# Designing a nanobody against a HEPN domain-containing protein

Target, a HEPN domain-containing protein: MTPQAEASLVRARRDIDEARLIASLGLHGQAARSAYYAAFHAAEALIVERTGRIAKTHRGVHATFSRVTMDGDPGDRELWRTLPDAYRYKELADYSIDPDAIVRDTAAATLIDDATRFVARVAEMLAPPPSEA

Starting nanobody, numbered sequentially along the chain: QVQLQESGGGLVQAGGSLRLSCAASGSIQSSKAYGWYRQAPGKEREFVAAIPNPTRGVYADSVKGRFTISRDNAKNTVYLQMNSLKPEDTAVYYCAVGNPKGSNNIYWGQGTQVTVSS

All structures and binding effects described here are computed predictions, not laboratory measurements.

## The CDR3 loop

Round 1 makes G98A and N104Y. The binder's Gly98 just grazes target Ser24 and Leu25, while its Asn104 has no lasting contact. Would swapping the starting design for this variant improve predicted binding?

Prediction: No, a large setback. The variant has no reliable modelled position on the target. An added methyl at 98 may crowd the target's helix, but the pair does not reveal which edit is responsible.

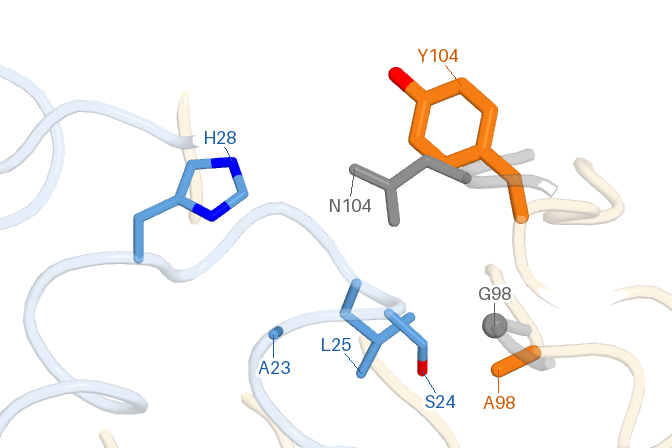
G98A and N104Y on the earlier pose near target Ser24 and Leu25, with old side chains gray, new ones orange and target residues blue. The close-ups each come from a single predicted structure, whose polar contacts are dashed; the description keeps to bonds found in a majority of the models.

Round 2 tries G98K alone, at the same glycine beside target Ser24 and Leu25. Does it help, hurt or make no difference?

Prediction: It hurts badly, and no convincing complex emerges. Glycine allows close approach and unusual backbone angles, so a long, charged lysine probably either lacks room or distorts the loop.

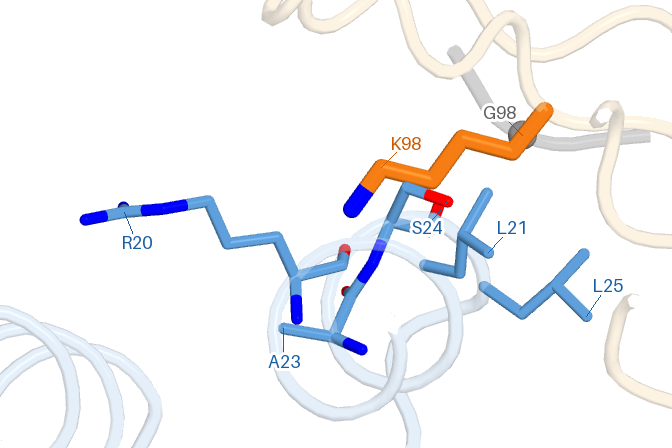
G98K on the earlier pose, near target Leu21, Ser24 and Leu25.

Round 3 pairs S31M with P100Q. Binder Ser31 brushes target Leu21, and binder Pro100 rests against target Arg20, Leu21 and Ser24. Is modelled binding enhanced?

Prediction: No, greatly diminished, with no dependable placement of the binder. Flexible, polar glutamine may give up the ring's packing, though the methionine could also be at fault.

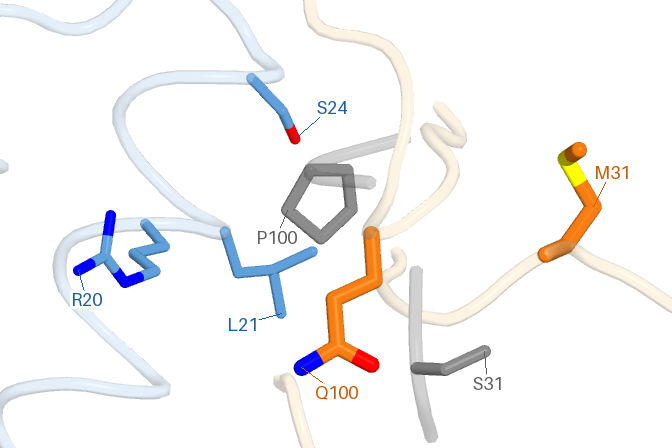
S31M and P100Q with target Arg20, Leu21 and Ser24.

## CDR2 and the base of CDR3

Round 4 makes V58L in CDR2, where the valine leans on target Gln30. Is this variant expected to outperform the running best?

Prediction: Yes, it does, and V58L is carried forward. Binder Leu58 now packs against target Ile22. Its extra reach likely lets it exchange a polar neighbour for a better-matched hydrophobic one.

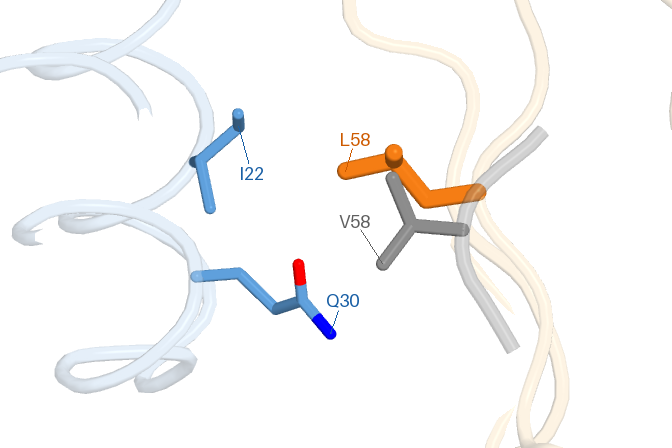
V58L with target Ile22 and Gln30.

Round 5 combines S30T and R56P. Binder Ser30 skims target Leu21, while binder Arg56 lies against target Glu18 and forms a salt bridge with it. Gain, loss or wash?

Prediction: Loss. Neither new residue holds a contact, and binder Pro100 loses its packing against target Arg20 and Ser24. Removing the salt bridge and constraining the backbone with proline is a plausible cause, though S30T may contribute.

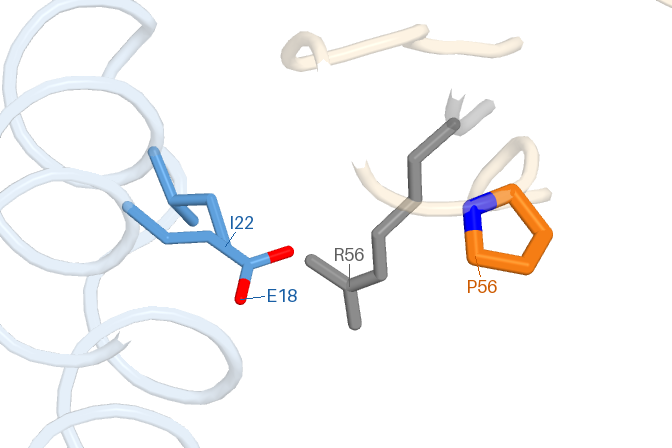
R56P with target Glu18 and Ile22.

Round 6 makes A50L, at a CDR2 alanine lightly touching target Leu25 and Leu27. In which direction does it push computed binding?

Prediction: Sharply downward. The binder no longer settles into a clear pose. Although the neighbours are hydrophobic, the space probably cannot take a leucine.

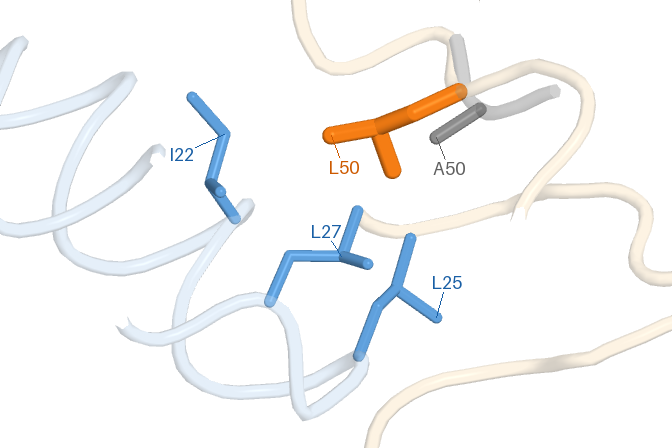
A50L with target Ile22, Leu25 and Leu27.

Round 7 tries R56Y, replacing the arginine that pairs with target Glu18. Would swapping the running best for this variant improve our design?

Prediction: No, it is a lateral change, and Arg56 stays. The tyrosine packs against target Glu18 and hydrogen-bonds to it. This suggests that a neutral donor with enough packing surface can stand in for the positive charge.

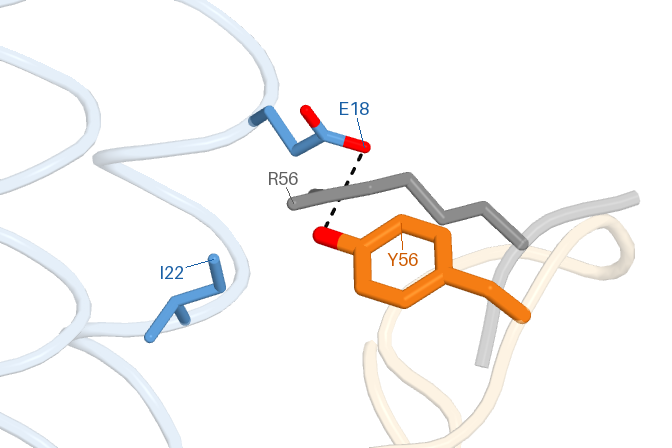
R56Y with target Glu18 and Ile22.

Round 8 makes A96D at the base of CDR3, where the alanine only just reaches target Leu25. Is the edit helpful, harmful or neutral?

Prediction: Very harmful, leaving no credible bound arrangement. Aspartate is costly to shield from water, and a sheltered spot near a leucine likely offers its charge no partner.

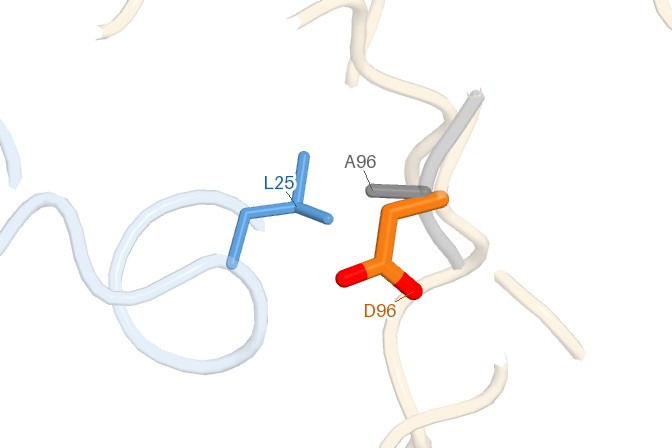
A96D on the earlier pose, near target Leu25.

Round 9 brings P52V and S103D. Binder Pro52 in CDR2 sits against target Ile22, while binder Ser103 in CDR3 makes no consistent contact. Is predicted binding enhanced?

Prediction: Yes, enhanced, and both edits are kept. Binder Val52 touches target Glu18 and Leu21 as well as Ile22, whereas binder Asp103 finds no steady partner. The branched valine's broader fit on the helix is the likelier explanation, but neither edit is tested alone.

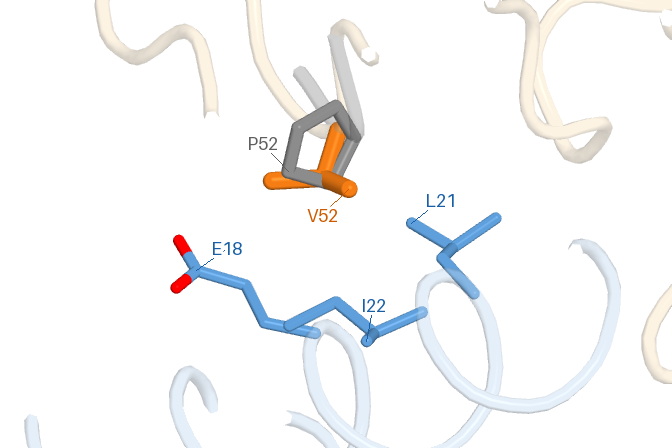
P52V with target Glu18, Leu21 and Ile22.

## Around the target's Leu21 and Ile22

Round 10 makes K32Q and P100Y. Binder Lys32 grazes target Leu21, and binder Pro100 covers target Arg20, Leu21 and Ser24. Is it fair to expect this variant to beat the running best?

Prediction: Yes, it comes out ahead, and both edits are carried forward. Binder Gln32 still only grazes Leu21, while binder Tyr100 packs against Arg20 and Leu21. An aromatic face may suit the flat arginine tip and the nonpolar leucine, though the credit belongs to the pair.

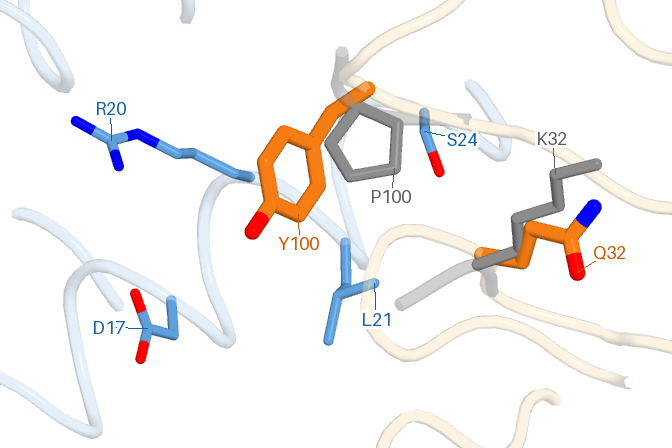
K32Q and P100Y with target Asp17, Arg20, Leu21 and Ser24.

Round 11 puts S30F and A33V into CDR1. Binder Ser30 brushes target Leu21, and binder Ala33 nestles against target Leu21 and Leu25. Is this a gain, a loss or a wash?

Prediction: A large loss. Binder Val33 keeps both leucine contacts, and Phe30 makes no stable contact. The binder's Gln32 and Tyr100 gain packing on target Leu21 and Ser24 respectively, but its Asn53 loses a hydrogen bond to target Glu18. Extra bulk from either edit may shift how the binder sits.

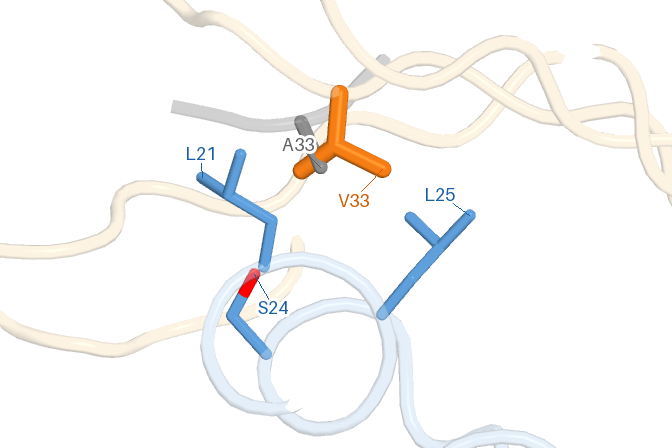
A33V with target Leu21, Ser24 and Leu25.

Round 12 tries L58I, where the binder's leucine rests on target Ile22. Which way does modelled binding move?

Prediction: It stays about where it is, so Leu58 remains. Isoleucine also meets target Ile22, suggesting that this contact tolerates either branching pattern in a hydrophobic side chain of this size.

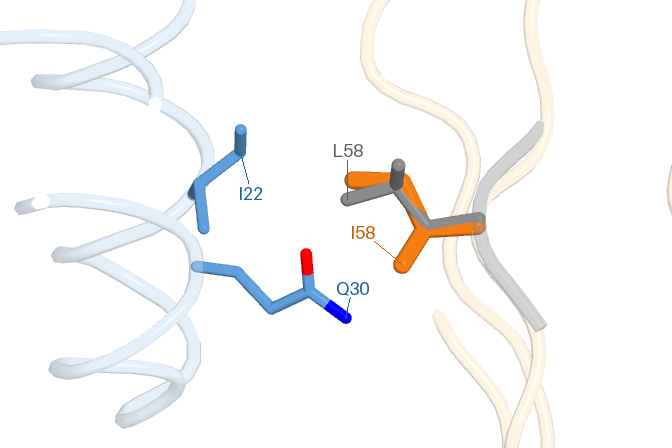
L58I with target Ile22 and Gln30.

## The end of the target's helix

Round 13 applies G98K to the current running best, whose Gly98 still skims target Ser24 and Leu25. Would adopting this variant improve predicted binding?

Prediction: No, a severe setback. As in round 2, no trustworthy pose appears. The edits kept since then apparently do nothing to accommodate lysine here.

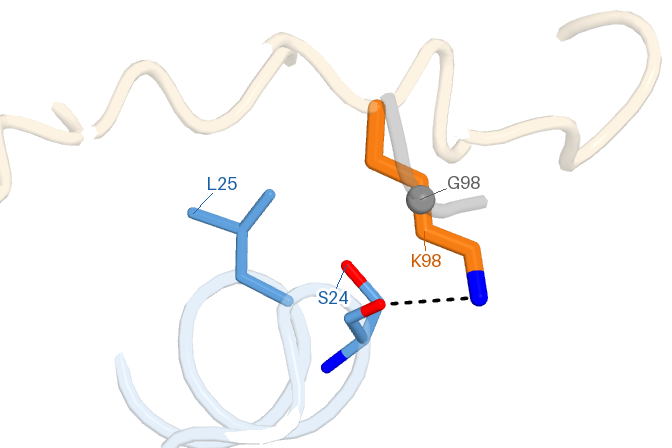
G98K with target Ser24 and Leu25.

Round 14 makes A33F, at the CDR1 alanine tucked against target Leu21 and Leu25. Does it help, hurt or leave things level?

Prediction: It hurts greatly, and the binder cannot be placed with confidence. A phenyl ring is probably too large for the gap, which fits the result for the variant carrying valine here.

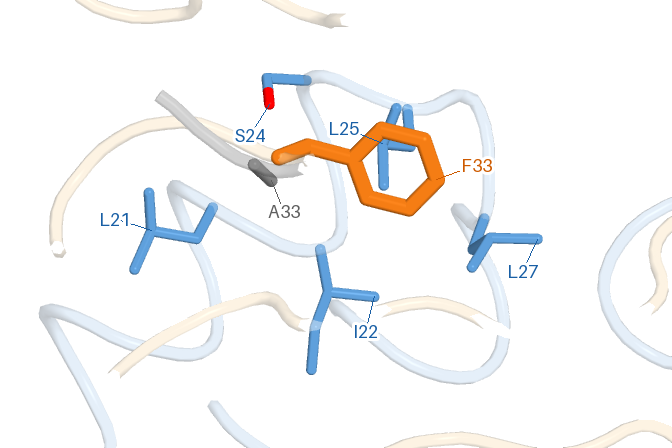
A33F on the earlier pose, near target Leu21, Ile22 and Leu25.

Round 15 tries Y34M, at a CDR1 tyrosine with only a glancing contact to target Leu25. Is computed binding enhanced?

Prediction: No, diminished. Methionine touches Leu25 just as lightly, so the contacts do not explain the decline. The aromatic ring may support the binder's own structure.

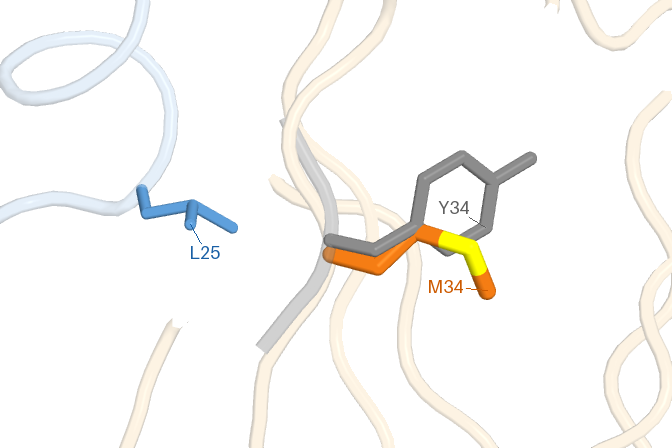
Y34M with target Leu25.

Round 16 joins G98A with Y100T. Binder Gly98 grazes target Ser24 and Leu25, and binder Tyr100 lies on target Arg20 and Leu21. Is this variant expected to outperform the running best?

Prediction: No, it falls far short. Binder Ala98 now presses on Ser24 and Leu25, while Thr100 keeps Leu21 but loses Arg20. The methyl may act as a wedge, the threonine may cover too little, or both.

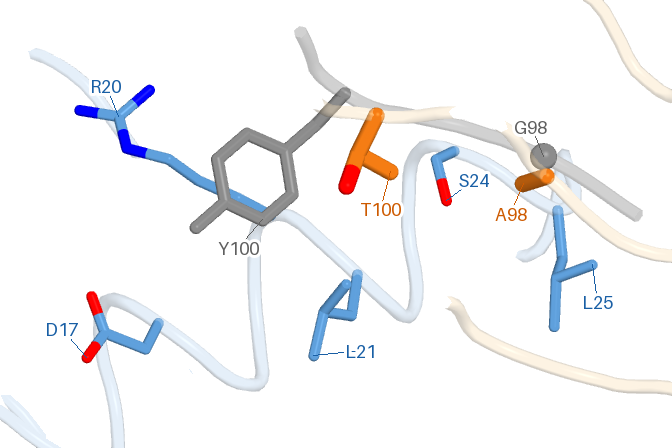
G98A and Y100T with target Arg20, Leu21, Ser24 and Leu25.

Round 17 makes S30R and G98Q. Both original binder residues touch the target faintly, Ser30 at Leu21 and Gly98 at Ser24 and Leu25. Gain, loss or wash?

Prediction: A heavy loss, with no well-defined complex. The arginine's role cannot be separated out, but every variant replacing Gly98 fares much worse, which points to that position.

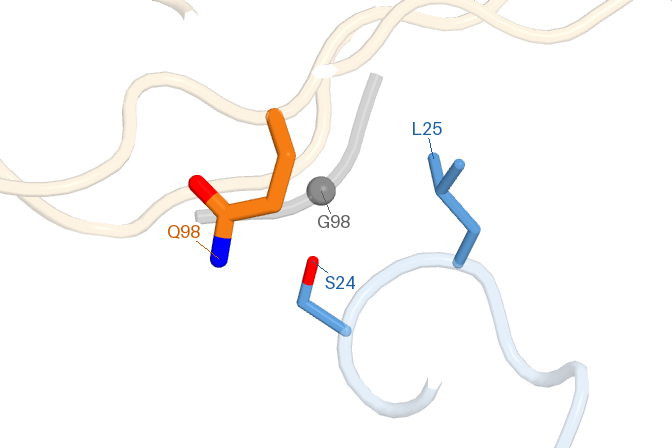
G98Q with target Ser24 and Leu25.

Round 18 combines Y100V and I106D in CDR3. Binder Tyr100 covers target Arg20 and Leu21, and binder Ile106 rests against target Leu25. In which direction does the pair push predicted binding?

Prediction: Steeply downward. Binder Val100 reaches only Leu21, and Asp106 has no lasting contact. A new backbone hydrogen bond from binder Asn99 to target Ser24 does not compensate. Lost nonpolar packing at one or both edited positions is the likely cause.

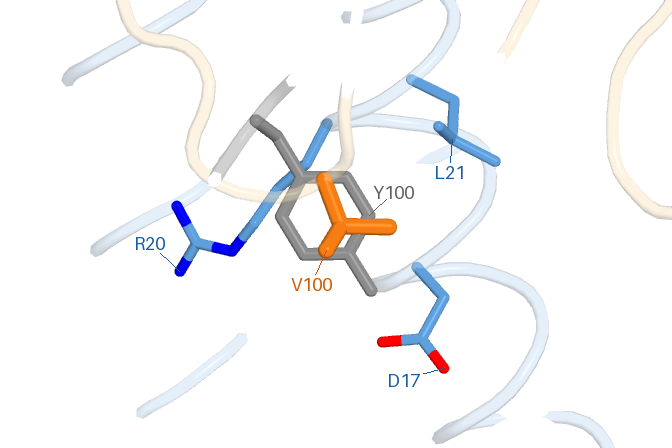
Y100V with target Asp17, Arg20 and Leu21, with the earlier binder laid onto the new pose.

## The interface as a whole

The overall best design carries K32Q, P52V, V58L, P100Y and S103D. It is predicted to bind far better than the starting nanobody, with moderate confidence in the modelled interface.

Final nanobody: QVQLQESGGGLVQAGGSLRLSCAASGSIQSSQAYGWYRQAPGKEREFVAAIVNPTRGLYADSVKGRFTISRDNAKNTVYLQMNSLKPEDTAVYYCAVGNYKGDNNIYWGQGTQVTVSS

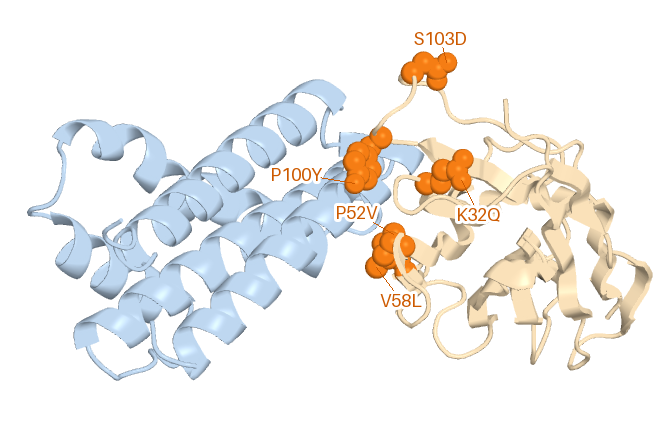
The final complex, with the target pale blue, the binder pale orange and the side chains that differ from the start as orange spheres.

What does this target want from a binder? The predictions favor close nonpolar cover over the target's helical Leu21, Ile22 and Leu25 and its adjoining loop residue Leu27. The binder supplies this through small Ala33, aliphatic Val52, Leu58 and Ile106, and framework Phe47, with isoleucine serving about equally at 58. Its aromatic Tyr100 spans target Arg20 and Leu21, although the residues at 52 and 100 are only tested alongside other edits.

Around that patch, the predictions favor polar partners. Target Glu18 takes a hydrogen bond from binder Asn53 and a salt bridge from binder Arg56, where a hydrogen-bonding tyrosine does about as well. The binder's framework Tyr37 hydrogen-bonds to the backbone of target Leu25.

The predictions also favor keeping binder Gly98, Ala33, Ala50 and Ala96 small, and leaving Tyr34 in place. They argue against adding bulk or negative charge beside target Leu25, and against giving up the contacts to target Glu18. A small residue that scarcely touches this target may have no room to grow.